# Mutating a minibinder against DrrA

The surface that the binder covered on DrrA, the daunorubicin/doxorubicin resistance ATP-binding protein, combined a set of β-strands with neighboring helices and loops. The binder, 65 residues long, had two helices and two strands. Every structure and outcome described here was computed rather than measured.

Target sequence: MKVNDVVAFFGELHGIKPSDIRKRTTFWLERFDLLEWSNRKVEELSRGMQQKLQFIITIFHEPDLIILDEPFTGLDPVNAQLVKDIIMEEHKRGATIIFSTHLMEQVEKLCDRICLINKGQAILEGKIQDIKQKFGKNHLIVSYTGDSDFLSDSSIQAYNDYGNYVEILLAKEANPQALLKKIVKQAEVYKFELVEPSMHEIFIETVQSLGGDKNE

Starting binder: MSEFVKNVMILLEIVIKHHPKEKIRELARRVLEALKKYGPDKFSGYISAYHDKDGDKYKVSFDAS

Modelled complex:
Amino acid sequence: MKVNDVVAFFGELHGIKPSDIRKRTTFWLERFDLLEWSNRKVEELSRGMQQKLQFIITIFHEPDLIILDEPFTGLDPVNAQLVKDIIMEEHKRGATIIFSTHLMEQVEKLCDRICLINKGQAILEGKIQDIKQKFGKNHLIVSYTGDSDFLSDSSIQAYNDYGNYVEILLAKEANPQALLKKIVKQAEVYKFELVEPSMHEIFIETVQSLGGDKNE
Amino acid sequence: MSEFVKNVMILLEIVIKHHPKEKIRELARRVLEALKKYGPDKFSGYISAYHDKDGDKYKVSFDAS
């Protein structure tokens, strides 16, 4: 079955006029860089191109509720950005969008509400801003080269070392300025930023507070 | 049941309870019913639902390919 015939079939299934089908088909195929493939059979498309076609069919008729399973997985950065842009456009149009992802950066950039699921249970749910406000600006992002002995400091409750930077949870009543002075004595610092915790860190803390295994 | 279907069902329950728009809550119920009826193995990928204005009906569209 040809690419344009598949798109037209679903357009007709949802009651869209033939003239509108042709216009929308051209728009979406061009948007996803598939217009030159419109007369090719679907089985001739790559896996990634078939994923794009599935996305088009899902949104073609302007639905009110859209549910996407890992819509960014397997995409190169250009196509991942395109999918992000289209999700934002569909939301602006008025659609309610639910998507799953294991990529916390996508959650923070695209979502206003999240649900973190662990072992088949919702362990955290709500607006991202409300969740982050509960923690306040108690995390530091430090990019440095040199001695890492400062990570043993008593003002640090916990930390995650990502190689090129470290995310630090400050102990209660810790003074970030005093820690900075200590760090610069033993390392070359090129970023020191007091922030709210990332959604990644919030997820880790939430799982650990429920009996998760950090020390294993 | 597939991890996708399990997770989506959890999210749909949240939408049913909390979404401010009744239209969206009803669409979520219809999707949840379809997932329960046809089983988890028929659903992978993308789901859409809409209110058909001409018939005042709610429709759910599945891509099970």

Each step applied several mutations to the reference, the best design up to that point, and was compared with it. All mutations were in the binder.

## Step 1: K23→M, L27→F, A49→L

With K23→M, L27→F and A49→L, the design ranked far lower, and no reliable complex was predicted. In the reference, binder K23 formed a salt bridge with target D64, L27 rested against target D64 and L65, and the backbone of A49 hydrogen-bonded to the backbone of both. Methionine removed the charge while the other mutations added bulk, so the patch may have been both stripped of a salt bridge and crowded.

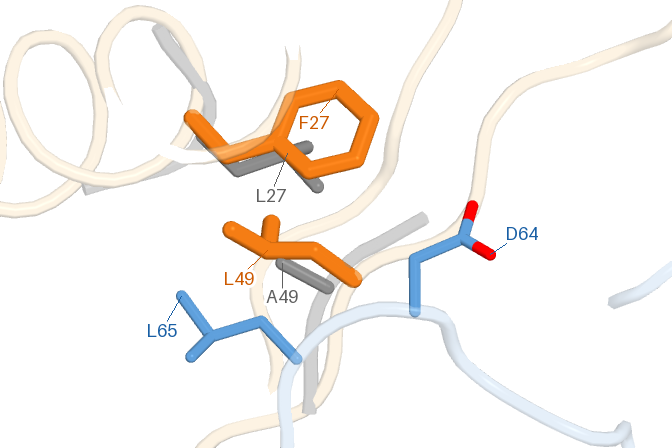
A49→L and L27→F beside target D64 and L65, with old side chains in gray, new ones in orange and target residues in blue. Only one of the repeated predictions is pictured each time, with dashes for its possible hydrogen bonds; only those that persist from model to model count as bonds in the text.

## Step 2: N7→I, Y50→T

The pair N7→I and Y50→T underperformed in silico, leaving the binder's placement uncertain. Binder N7 had touched target I117, while Y50 had hydrogen-bonded to target H14 and lain against H14, H61 and P63. Threonine kept a hydroxyl but probably lacked the reach to replace the ring.

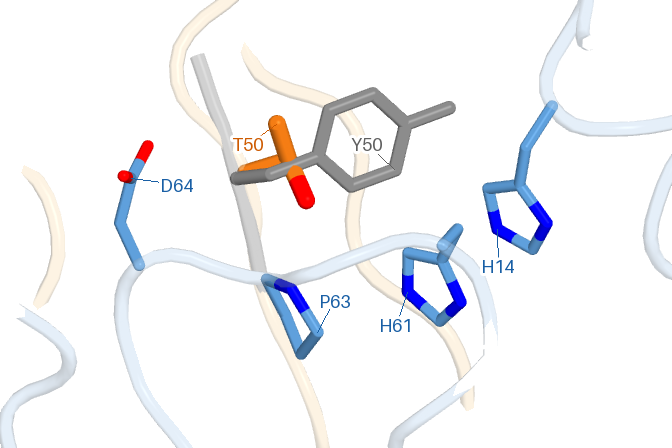
Y50→T near target H14, H61, P63 and D64.

## Step 3: I10→V, I14→P, A28→L

After I10→V, I14→P and A28→L, the design came out behind in the prediction, without a dependable binding mode. In the reference, binder I10 met target I117 and G120, I14 met C115 and E125, and A28 grazed L65. Proline lacks the backbone NH that a helix needs, making it a plausible culprit within the first helix.

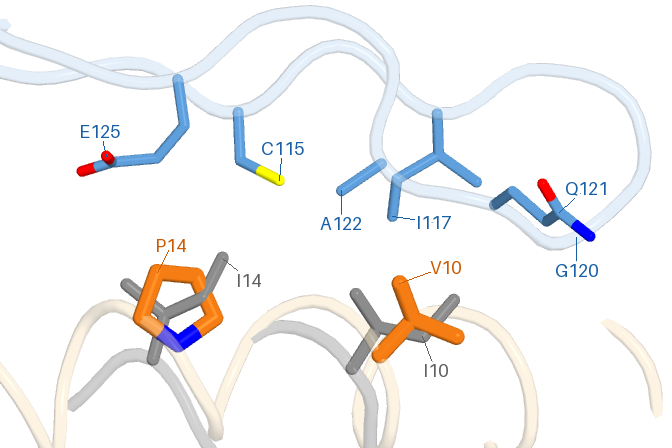
I10→V and I14→P near target C115, I117, G120 and E125.

## Step 4: F4→Y, L27→K, I47→V

F4→Y, L27→K and I47→V were predicted to diminish binding greatly, and the model settled on no clear arrangement. Binder F4 had leaned on target D69, and I47 had engaged target I67 through both backbone and side chain. Their replacements were conservative, whereas lysine put a charge where L27 had covered target L65.

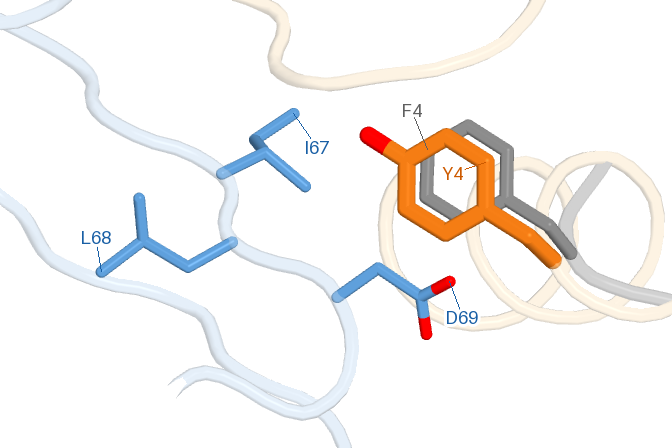
F4→Y near target I67, L68 and D69.

## Step 5: N7→I, L27→K

Combined, N7→I and L27→K also ranked far lower, with no trustworthy complex. These binder positions had faced target I117 and the D64–L65 pair, respectively. Lysine might have seemed a partner for D64, but both designs carrying it fared badly, suggesting that position 27 needed to stay nonpolar.

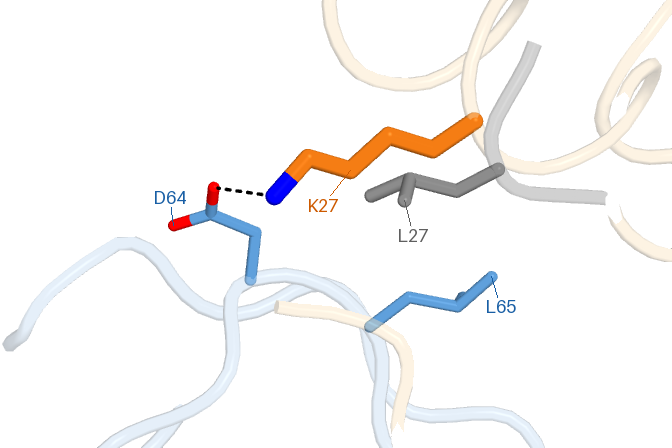
L27→K beside target D64 and L65.

## Step 6: F4→R, K23→R, S61→N

F4→R, K23→R and S61→N left the ranking about level, so the reference stayed. Binder R4 kept the contact with target D69 and added a salt bridge, R23 preserved the bridge to D64, and N61 sat closer against target H14. New contacts, including binder H18 with target R113, may have been offset as binder V8 left target I67 and L11 left C115.

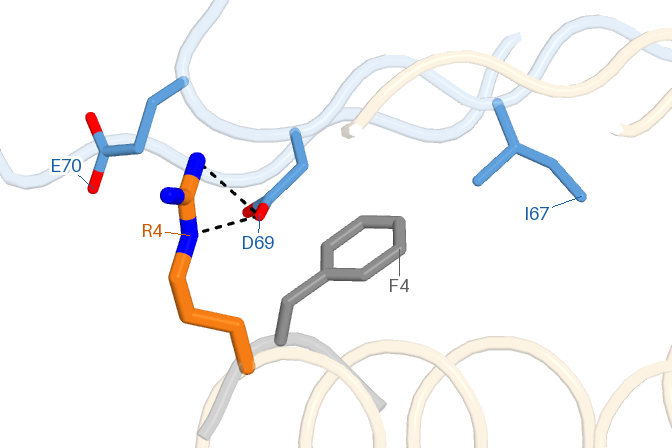
F4→R near target I67, D69 and E70.

## Step 7: F4→W, I10→V, I47→L

The prediction hardly moved with F4→W, I10→V and I47→L, and they were not kept. Binder W4 still lay against target D69, V10 held I117 but lost G120, and L47 retained both backbone pairing and side-chain contact with I67. These positions apparently allowed some variation among hydrophobic residues.

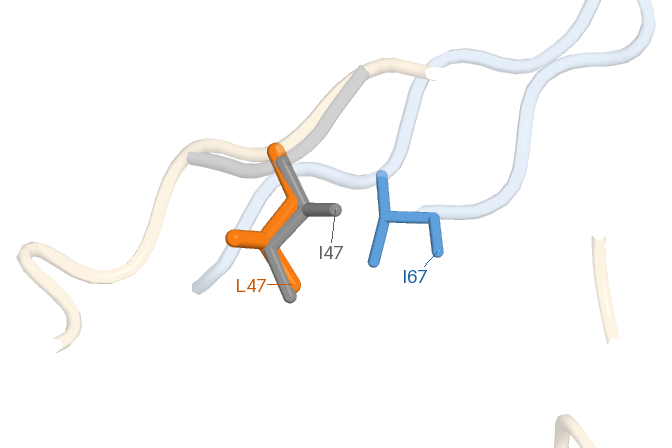
I47→L beside target I67.

## Step 8: A28→L, Y50→F, S61→A

The design with A28→L, Y50→F and S61→A underperformed in silico and could not be placed with confidence. Binder A28 and S61 had only brushed target L65 and H14, respectively. Phenylalanine removed the Y50 hydroxyl, the likely source of its hydrogen bond to target H14, although crowding by L28 was another possible cause.

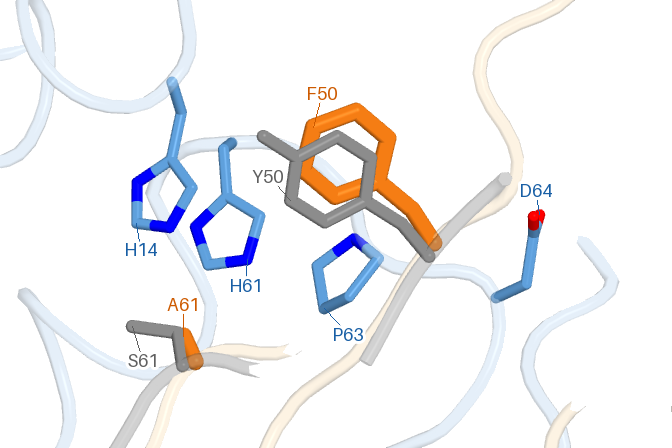
Y50→F and S61→A near target H14, H61, P63 and D64.

## Step 9: D63→I, S65→R

With D63→I and S65→R, the modelled interface improved, and this design became the reference. Binder D63 had scarcely reached target Q54, but isoleucine nestled against both Q54 and I57. Position 65 made no lasting contact before or after, and binder L11 lost touch with target I98. Replacing a carboxylate with a hydrophobic group beside I57 was the likelier benefit, though it was not tested alone.

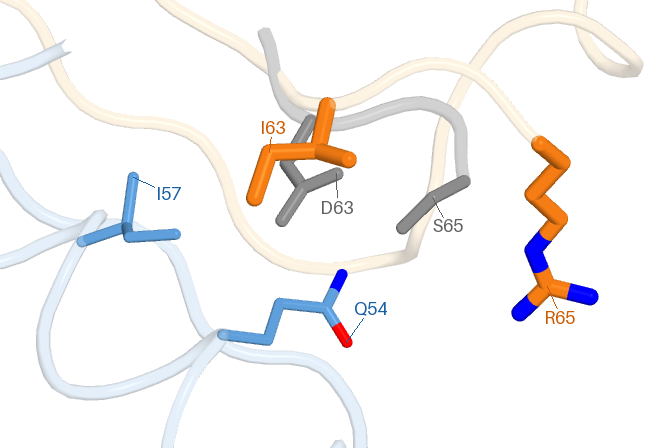
D63→I and S65→R, with target Q54 and I57.

## Step 10: L12→Y, I14→R, Y46→Q

L12→Y, I14→R and Y46→Q came out behind in the prediction. Binder position 12 lost its faint contacts with target I67 and I98. R14 gave up target C115 while gaining A122 and a salt bridge to E125. Binder Q46 stayed against target Q54 and T58 and hydrogen-bonded to T58, but lost F55 and L68. The new polar bonds may not have repaid the hydrophobic contacts lost across these positions.

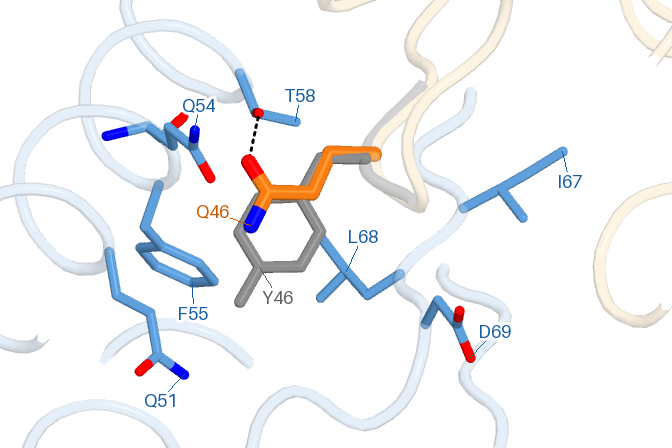
Y46→Q near target Q54, F55, T58 and L68.

## Step 11: N7→V, S48→Q, Y50→S

Under N7→V, S48→Q and Y50→S, the modelled interface deteriorated sharply, and no convincing complex remained. Besides altering the contact of binder N7 with target I117, the mutations replaced S48 and Y50, which had hydrogen-bonded to target H61 and H14, respectively, and both touched P63. Glutamine was perhaps too long for the first role, and serine too short for the second.

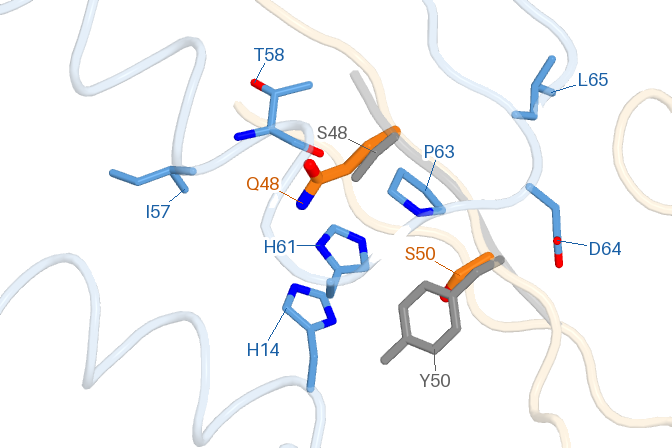
S48→Q and Y50→S near target H14, H61 and P63.

## Step 12: N7→A, I10→D, A49→G

The combination of N7→A, I10→D and A49→G ranked far lower, with the binder's position unresolved. Binder N7 and I10 had both covered target I117, a poor neighbor for aspartate's charge. Glycine, being flexible, may also have loosened the strand where A49 had paired with target D64 and L65.

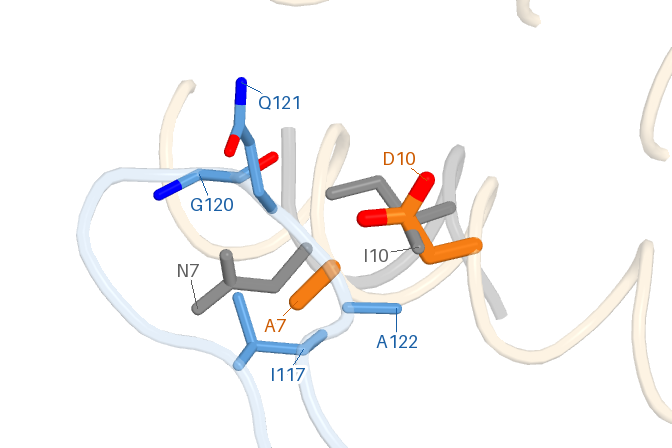
I10→D and N7→A near target I117, G120 and A122.

## Step 13: L27→I, G39→A, Y58→V

L27→I, G39→A and Y58→V outperformed the reference in silico and were carried forward. Binder I27 kept leucine's contacts with target D64 and L65, consistent with a preference for an aliphatic group of that size. Binder positions 39 and 58 stayed clear of the target. Elsewhere, binder S44 gained a hydrogen bond to target D69, the backbone of binder A64 gained one to Q54, and binder I63 reached target F10. The mutated residues' own contacts did not explain the gain.

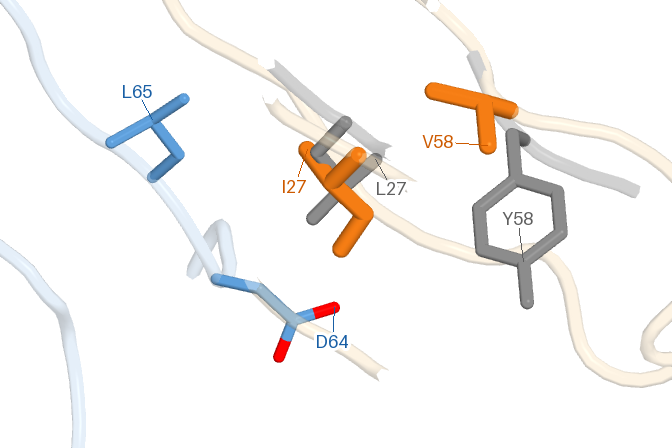
L27→I and Y58→V, with target D64 and L65.

## Step 14: E26→K, Y46→N, Y50→T

E26→K, Y46→N and Y50→T were predicted to diminish binding. Binder position 26 remained off the interface. N46 lost target Q54 and F55, kept T58 and L68, and hydrogen-bonded to T58 and the backbone of D69. Binder T50 lost tyrosine's hold on target H14 and only skimmed H61, P63 and D64, a plausible cost given the earlier results at this position. Binder G45 also lost its backbone pairing with target D69.

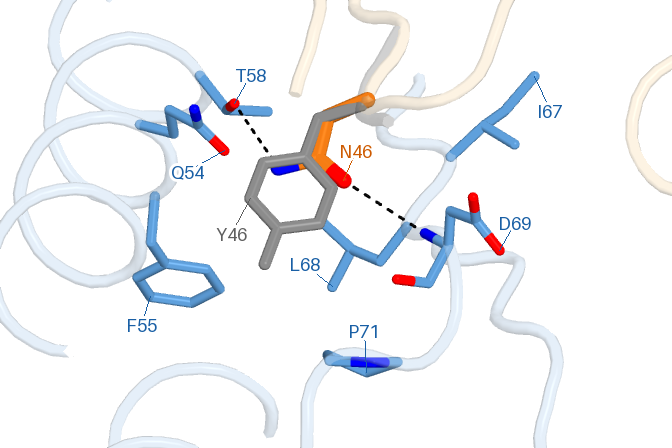
Y46→N near target Q54, F55, T58, L68 and D69.

## Step 15: L11→A, Y46→N, S61→T

L11→A, Y46→N and S61→T came out ahead in the prediction and gave the new reference. Binder N46 again traded target Q54 and F55 for hydrogen bonds to T58 and the D69 backbone, this time with Y50 intact. T61 pressed against target H14, which serine had only grazed. Binder A11 kept target I98 but lost C115, while binder V15 reached I98 and H18 reached R113, perhaps because the smaller residue let the helix settle.

Binder S44 lost its hydrogen bond to target D69, and G45 bonded to D69 differently. No single mutation could be credited, but the result suggested that Y46→N had not by itself caused the setback in step 14.

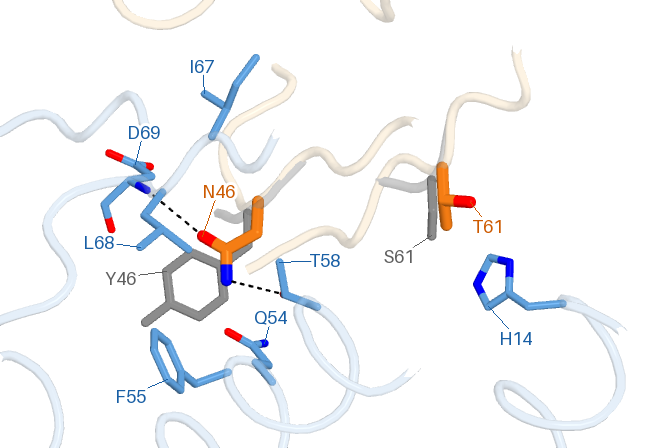
Y46→N and S61→T near target H14, T58, L68 and D69.

## Step 16: Y38→H, H51→A, A64→G

Y38→H, H51→A and A64→G made no appreciable difference in silico and were not adopted. Binder position 38 stayed away from the target. Binder positions 51 and 64 kept their hydrogen bonds to target D64 and Q54, respectively. Both bonds came from the binder's backbone, which probably explained why the side chains mattered little.

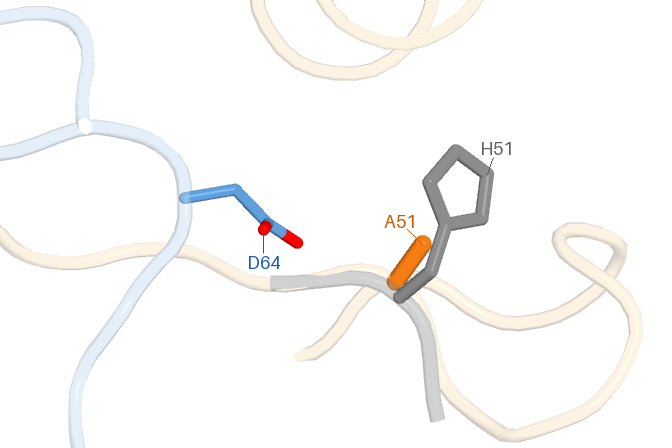
H51→A beside target D64.

## The resulting design

The best design was that of step 15, which ranked far higher than the start and had a confidently predicted interface. It carried L11→A, L27→I, G39→A, Y46→N, Y58→V, S61→T, D63→I and S65→R. In its model, binder R65 also formed a salt bridge with target D69.

Final binder: MSEFVKNVMIALEIVIKHHPKEKIREIARRVLEALKKYAPDKFSGNISAYHDKDGDKVKVTFIAR

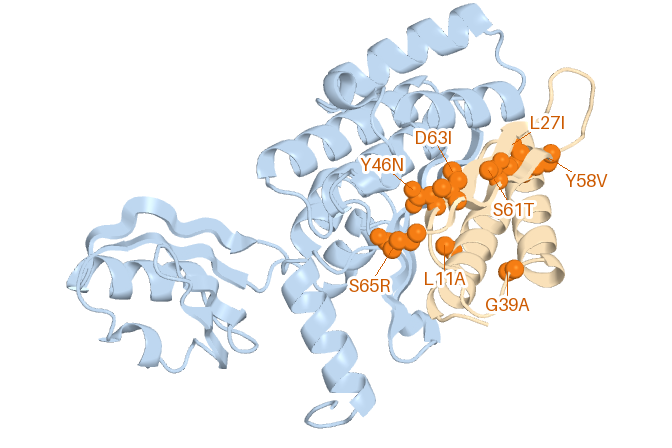
The whole final complex, with the target in pale blue, the binder in pale orange and the side chains that differ from the start as orange spheres.

## What the predictions favored

The predictions favored a binder strand paired with target D64, L65 and I67, through an aliphatic residue at binder position 47 and alanine at 49. Along that strand, the best design used N46 to bond with target T58 and D69, S48 with H61, and Y50 with H14. Nearby, it placed T61 against target H14 and a hydrophobic I63 against target I57.

On the helices, the favored pattern was a positive charge at binder position 23 for target D64, leucine or isoleucine at 27 for L65, and nonpolar residues at 8, 10, 11, 14 and 15 over target I67, I98, C115 and I117. Binder positions 4, 51 and 64 appeared more permissive.

Every design that replaced binder N7, A28, A49 or Y50 ranked lower, as did those with a charge at 10, 14 or 27, phenylalanine at 27, or proline in the first helix. Since mutations always came in groups, these were changes to avoid on the strength of patterns in the predictions, with no single cause isolated.